# Side-chain requirements of a nanobody designed against a sulfur carrier protein

The starting design was a nanobody modelled against the molybdopterin synthase sulfur carrier subunit from Myxococcia.

Target sequence: MAKVLIPVVFQGPTRGESEAIVEGDTIVACFDLVEEKFPGLRELVIDPATGEIHKFVKVTLNGELLERDAGTLAQSVSATDEIEVIAAIAGG

Starting design: EVQLVESGGGVVQPGGSLRLSCAASGFTFSDGSMYWYRQAAGIERELIASIFINGFTIYADSVKGRFTISRDNSENTMYLQMNSLRAEDTGLYYCVKSERRRLAPGRWTPTAHWGQGTLVTVSS

With each chain numbered sequentially, the binder's CDR3 lay along the target's acidic helical residues Asp32, Glu35 and Glu36 and reached the loop at Pro48 and Ala49. Binder Ser33 and Ser98 hydrogen-bonded to target Glu43, while CDR2 covered a hydrophobic patch of target Val9, Leu44, Phe56 and Ile89. All structures were computed, and every outcome came from comparing predicted interfaces rather than from measurement.

## 1. Arg107Tyr

The first substitution placed tyrosine at CDR3 Arg107, which only grazed target Asp32. The variant ranked worse than the starting design. It could not be placed reliably on the target, and so marginal an original contact did not explain the loss.

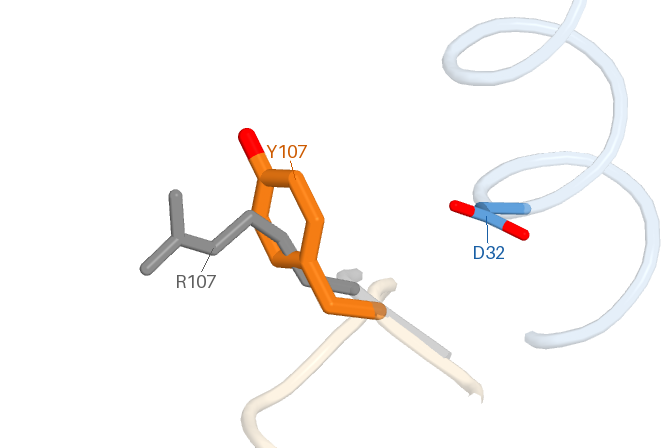
Arg107Tyr beside target Asp32, with the old side chain in gray, the new in orange and the target's residues in blue. In every panel, a dashed line is a polar contact in that particular model; some don't hold up in repeat predictions, and the text doesn't count them.

## 2. Phe52Lys

In CDR2, Phe52 rested against target Glu43, Leu44 and Phe56. Replacing it with lysine was predicted to diminish binding. No dependable pose emerged, plausibly because a charged amine suited this largely hydrophobic site poorly.

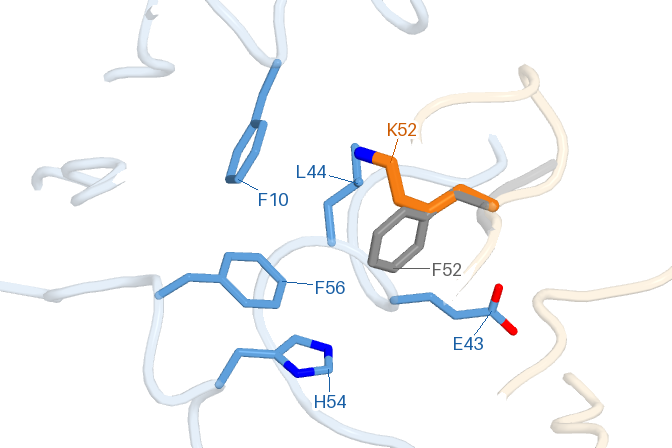
Phe52Lys, superimposed on the earlier design's pose, near target Glu43, Leu44 and Phe56.

## 3. Arg100Tyr

Tyrosine replaced CDR3 Arg100, which formed a salt bridge with target Glu35 and touched Pro39. This variant came out behind in the prediction, with its placement uncertain. The likely cost was the positive charge that had complemented the glutamate.

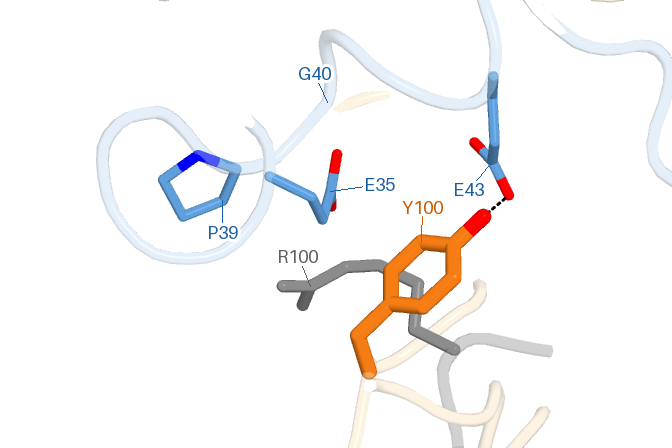
Arg100Tyr with target Glu35, Pro39, Gly40 and Glu43.

## 4. Ile53Tyr, Trp108Tyr, Thr109Asp and Ala112Lys

Before these substitutions, binder Ile53 met target Gly40, and binder Ala112 met target Pro48 and Ala49. Binder Trp108 lay along the acidic helix, hydrogen-bonding to Glu36, while its neighbour Thr109 lacked a steady partner. The combination scored below the starting design and gave no trustworthy pose. An added carboxylate near an acidic surface, or a long lysine in alanine's place, may have contributed, but neither was isolated.

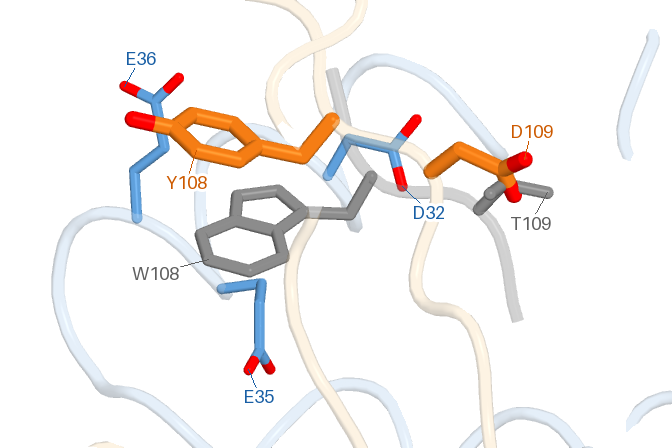
Trp108Tyr and Thr109Asp near target Asp32, Glu35 and Glu36.

## 5. Ser33Asp

CDR1 Ser33 hydrogen-bonded to target Glu43 through both backbone and side chain. With aspartate there, the nanobody was predicted to bind more weakly. Its contacts were unresolved, although repulsion between adjacent carboxylates offered a likely explanation.

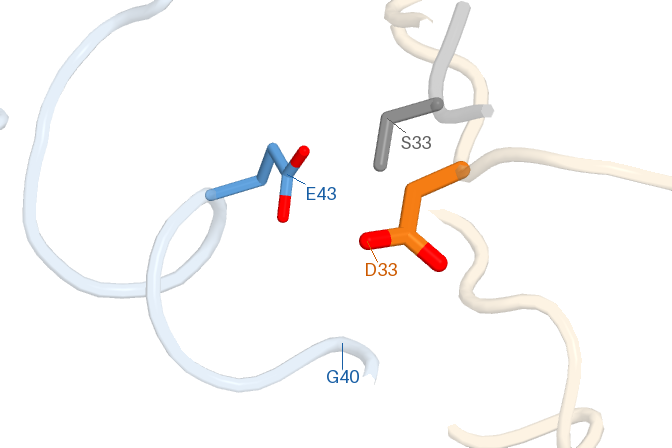
Ser33Asp beside target Gly40 and Glu43.

## 6. Ser33Thr, Tyr35Thr, Asn54Asp and Phe56Trp

This variant altered CDR1 Ser33 and Tyr35, which engaged target Glu43 and Pro48 respectively. It also changed CDR2 Asn54, which brushed target Pro13 and Leu44, and binder Phe56, which covered target Val9 and Ile89. It ranked worse, leaving the starting design as the running best. Without a reliable pose, lost packing could not be distinguished from added bulk or charge as the cause.

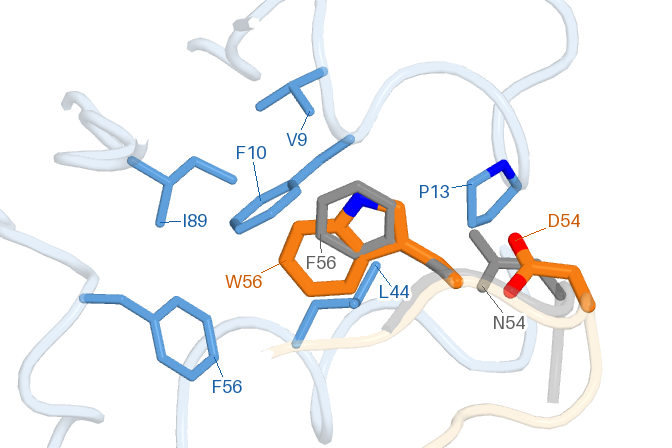
Phe56Trp and Asn54Asp, superimposed on the earlier design's pose, near target Val9, Pro13, Leu44 and Ile89.

## 7. Pro110Tyr

CDR3 Pro110, which sat against target Arg42 and Pro48, became tyrosine. The substitution was predicted to boost binding and was carried forward. Tyr110 kept both partners and added target Glu43, suggesting that the larger ring filled this site better. Elsewhere, binder Tyr35 gained a hydrogen bond to Glu43 and binder Phe56 reached target Leu44, while binder Phe52 and Arg100 lost their packing against target Phe56 and Pro39 respectively.

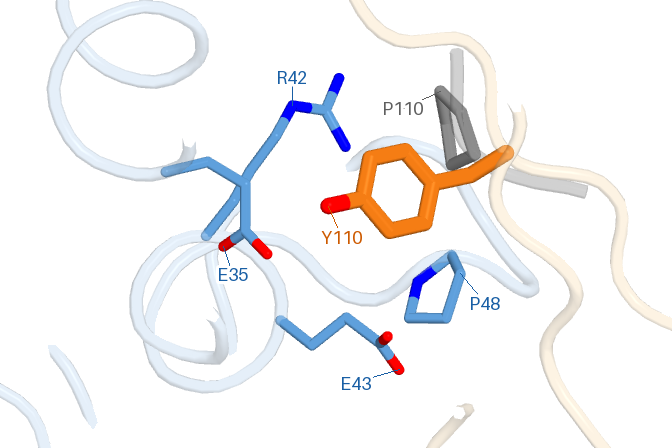
Pro110Tyr among target Glu35, Arg42, Glu43 and Pro48.

## 8. Ile53Tyr, Asn54Gly, Arg107Ser and Trp108Tyr

Of the binder residues replaced here, Ile53 contacted target Gly40 and Trp108 the acidic helix, while Asn54 and Arg107 only skimmed target Pro13 and Asp32. The variant scored about level with the running best and was not retained. Both tyrosines reproduced their predecessors' contacts, including the hydrogen bond to target Glu36, so another aromatic donor apparently sufficed at position 108 in this background. Added packing by binder Phe52 and Arg100 may have offset a lost hydrogen bond from binder Tyr35.

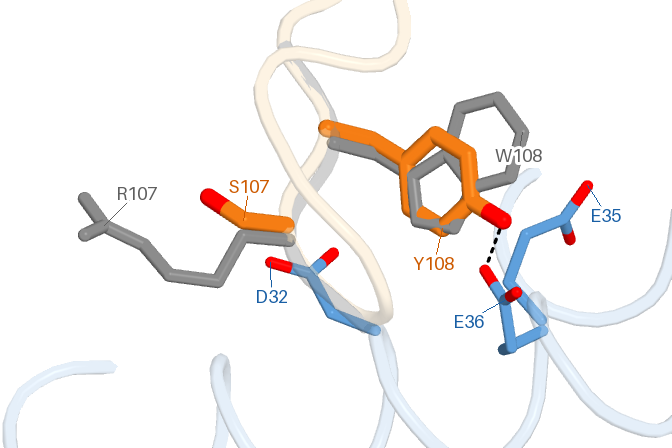
Trp108Tyr and Arg107Ser with target Asp32, Glu35 and Glu36.

## 9. Tyr35Gly

Glycine removed the side chain of binder Tyr35, which hydrogen-bonded to target Glu43 and leaned on Pro48. Predicted binding was essentially unchanged, and the running best stood. Gly35 made no lasting contact, implying that those interactions were dispensable, perhaps because other binder residues engaged the same partners.

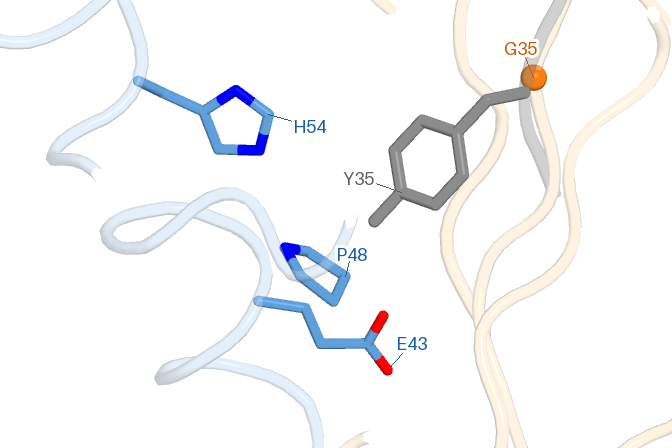
Tyr35Gly near target Glu43, Pro48 and His54.

## 10. Phe56Met

Binder Phe56, then touching target Val9, Phe10, Leu44 and Ile89, was exchanged for methionine. The variant came out ahead in the prediction and became the running best. Met56 retained only Val9 and Phe10, so the contacts alone did not explain the gain. A flexible hydrophobic chain may have fitted this target loop more comfortably than a rigid ring.

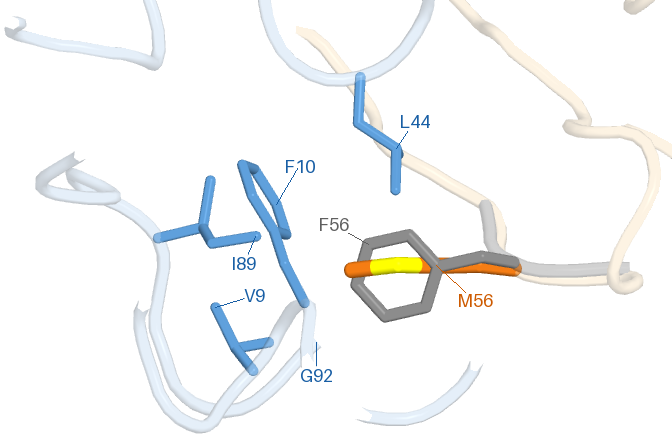
Phe56Met among target Val9, Phe10, Leu44 and Ile89.

## 11. Arg100Gly

Binder Arg100, still salt-bridged to target Glu35, was reduced to glycine. The result scored far below the running best and had no well-defined pose. Together with the earlier tyrosine substitution, this pointed to the charge pair as an anchor, although glycine may also have loosened CDR3.

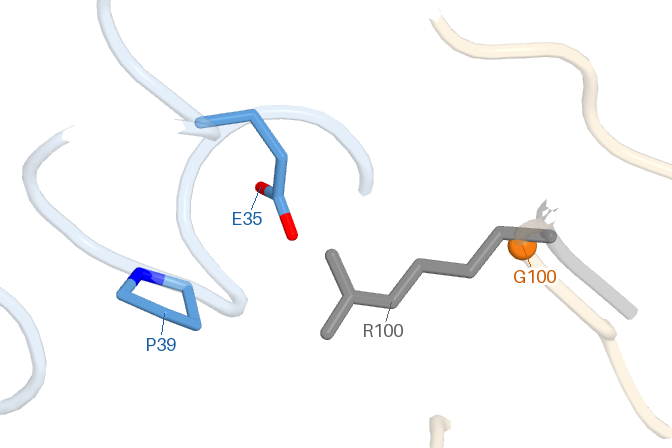
Arg100Gly beside target Glu35 and Pro39.

## 12. Ile53Leu

Leucine took the place of binder Ile53, which rested on target Gly40. The ranking hardly moved, and isoleucine was kept. Leu53 had no consistent partner, while binder Phe52 regained target Phe56; the Gly40 contact therefore seemed minor or readily compensated.

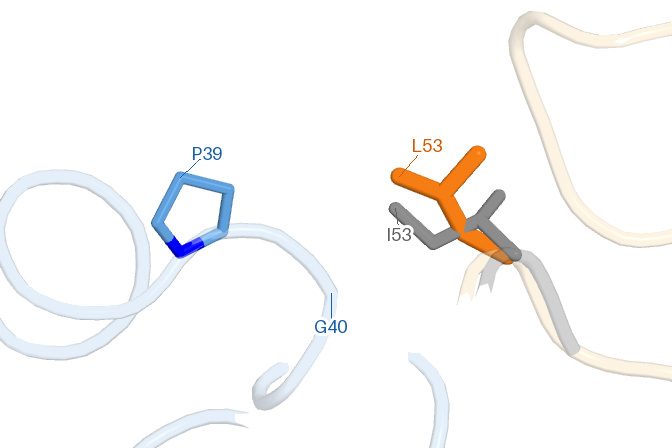
Ile53Leu near target Pro39 and Gly40.

## 13. Tyr35Asn, Asn54Gly, Pro105Lys and Arg107Tyr

These substitutions spanned all three CDRs. Binder Tyr35 engaged target Glu43 and Pro48, binder Asn54 lay against target Pro13, and binder Pro105 and Arg107 lightly touched target Glu36 and Asp32 respectively. The variant was predicted to bind more tightly, and all four changes were adopted.

Of the new residues, only Tyr107 made steady contact, against target Asp32 and Leu33. Hydrogen bonds were gained between the binder's Ser33 backbone and target Glu43, and between binder Arg100 and the target's Glu35 backbone. Meanwhile, binder Arg102 and Gly106 released target Glu36, and binder Ile53 left target Gly40. CDR3 may have settled differently along the helix. No single substitution could be credited, particularly as Arg107Tyr alone had ranked worse in the starting background.

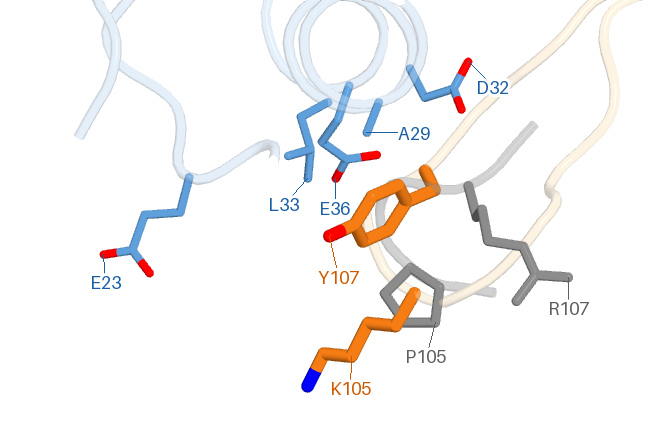
Arg107Tyr and Pro105Lys with target Asp32, Leu33 and Glu36.

## 14. Gly106Met, Trp108Tyr, Thr109Asp and Thr111Lys

Among the CDR3 residues changed here, Trp108 hydrogen-bonded to target Asp32, Glu36 and Arg42 and lay over Glu35, while Thr109 also bonded to Arg42. Binder Gly106 and Thr111 merely grazed the target's acidic helix and Pro48. The variant ranked far worse, and no credible pose was obtained. Since Trp108Tyr had been tolerated in variant 8, lost glycine flexibility or the new charges were plausible causes, though none was tested alone.

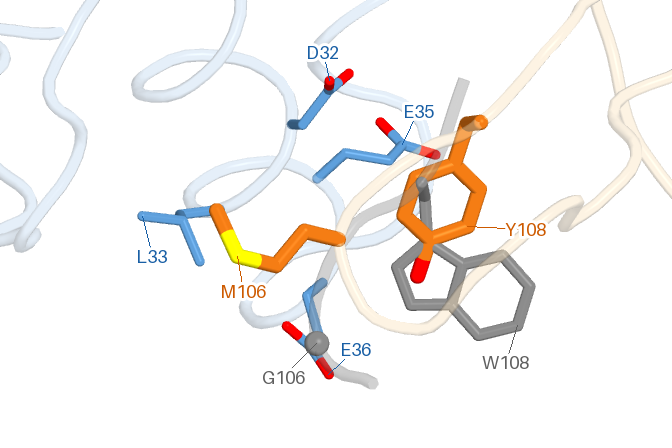
Trp108Tyr and Gly106Met near target Asp32, Leu33, Glu35 and Glu36.

## 15. Met56Val

Valine replaced binder Met56, which by then contacted target Phe10. This was predicted to diminish binding, so methionine stayed. Val56 met target Leu44 instead, suggesting that the short, branched chain could not reach Phe10.

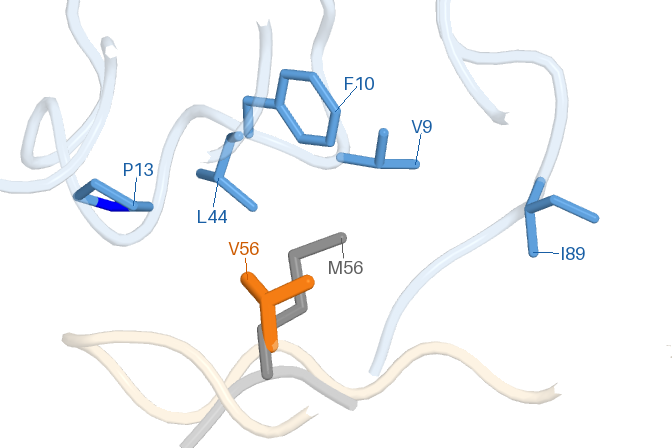
Met56Val among target Val9, Phe10 and Leu44.

## 16. Ile58Phe, Leu103Ile, Tyr107Pro and Thr109Ser

Binder Ile58 sat against target Phe56 and Ile89, and binder Leu103 brushed target Asp32. Binder Tyr107 covered target Asp32 and Leu33, while binder Thr109 hydrogen-bonded to target Arg42. Replacing all four left the variant far behind in the prediction, with its position unresolved. Proline may have distorted CDR3, or phenylalanine crowded the hydrophobic patch, but the effects were inseparable.

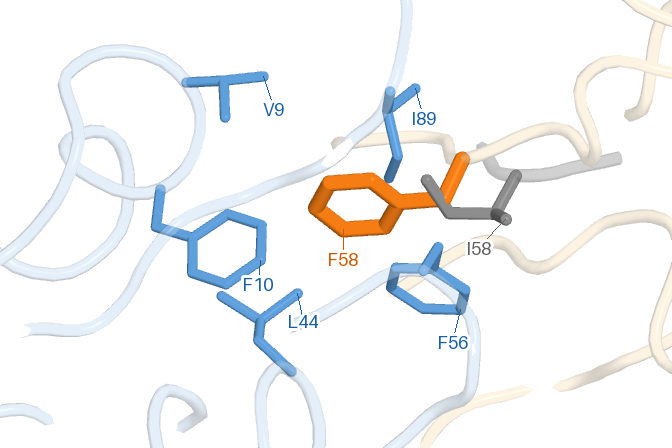
Ile58Phe near target Leu44, Phe56 and Ile89.

## What the predictions favored

Variant 13 was the overall best and ranked far better than the start, with a confidently modelled interface. It carried Tyr35Asn, Asn54Gly, Phe56Met, Pro105Lys, Arg107Tyr and Pro110Tyr.

Final design: EVQLVESGGGVVQPGGSLRLSCAASGFTFSDGSMNWYRQAAGIERELIASIFIGGMTIYADSVKGRFTISRDNSENTMYLQMNSLRAEDTGLYYCVKSERRRLAKGYWTYTAHWGQGTLVTVSS

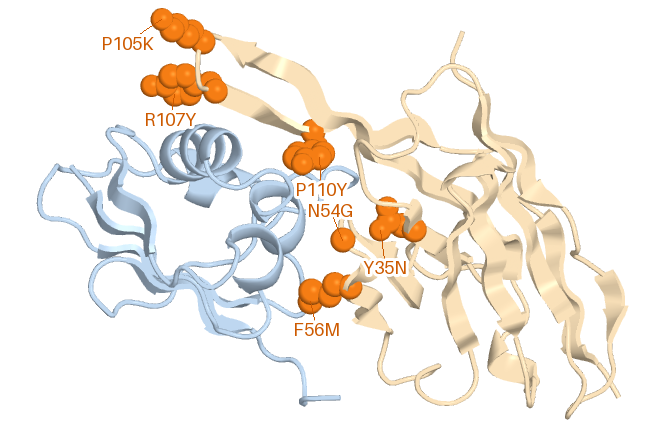
The final complex, with the target in pale blue, the binder in pale orange and side chains differing from the start as orange spheres.

Along the target's helices, the predictions favored arginine at binder position 100, paired with target Glu35, and tyrosine at 110, reaching target Glu35, Arg42, Glu43 and Pro48. An aromatic hydrogen-bond donor at 108 and threonine at 109 completed this surface, whereas tyrosine at 107 appeared to depend on its context. Target Glu43 was met by small neutral donors, binder Ser33 and Ser98, and the target's Asp47–Ala49 loop by binder Tyr37, Ala112 and Trp114; of these, only Ser33 was varied alone.

At the hydrophobic patch, the favored binder had phenylalanine at 52, isoleucine at 58, and flexible methionine rather than phenylalanine or valine at 56. Positions 35, 53 and 54 appeared permissive. The predictions argued against removing Arg100, placing an acid at 33 or putting lysine at 52 and, less certainly because they arose only in combinations, against aspartate at 109, methionine at 106 and proline at 107.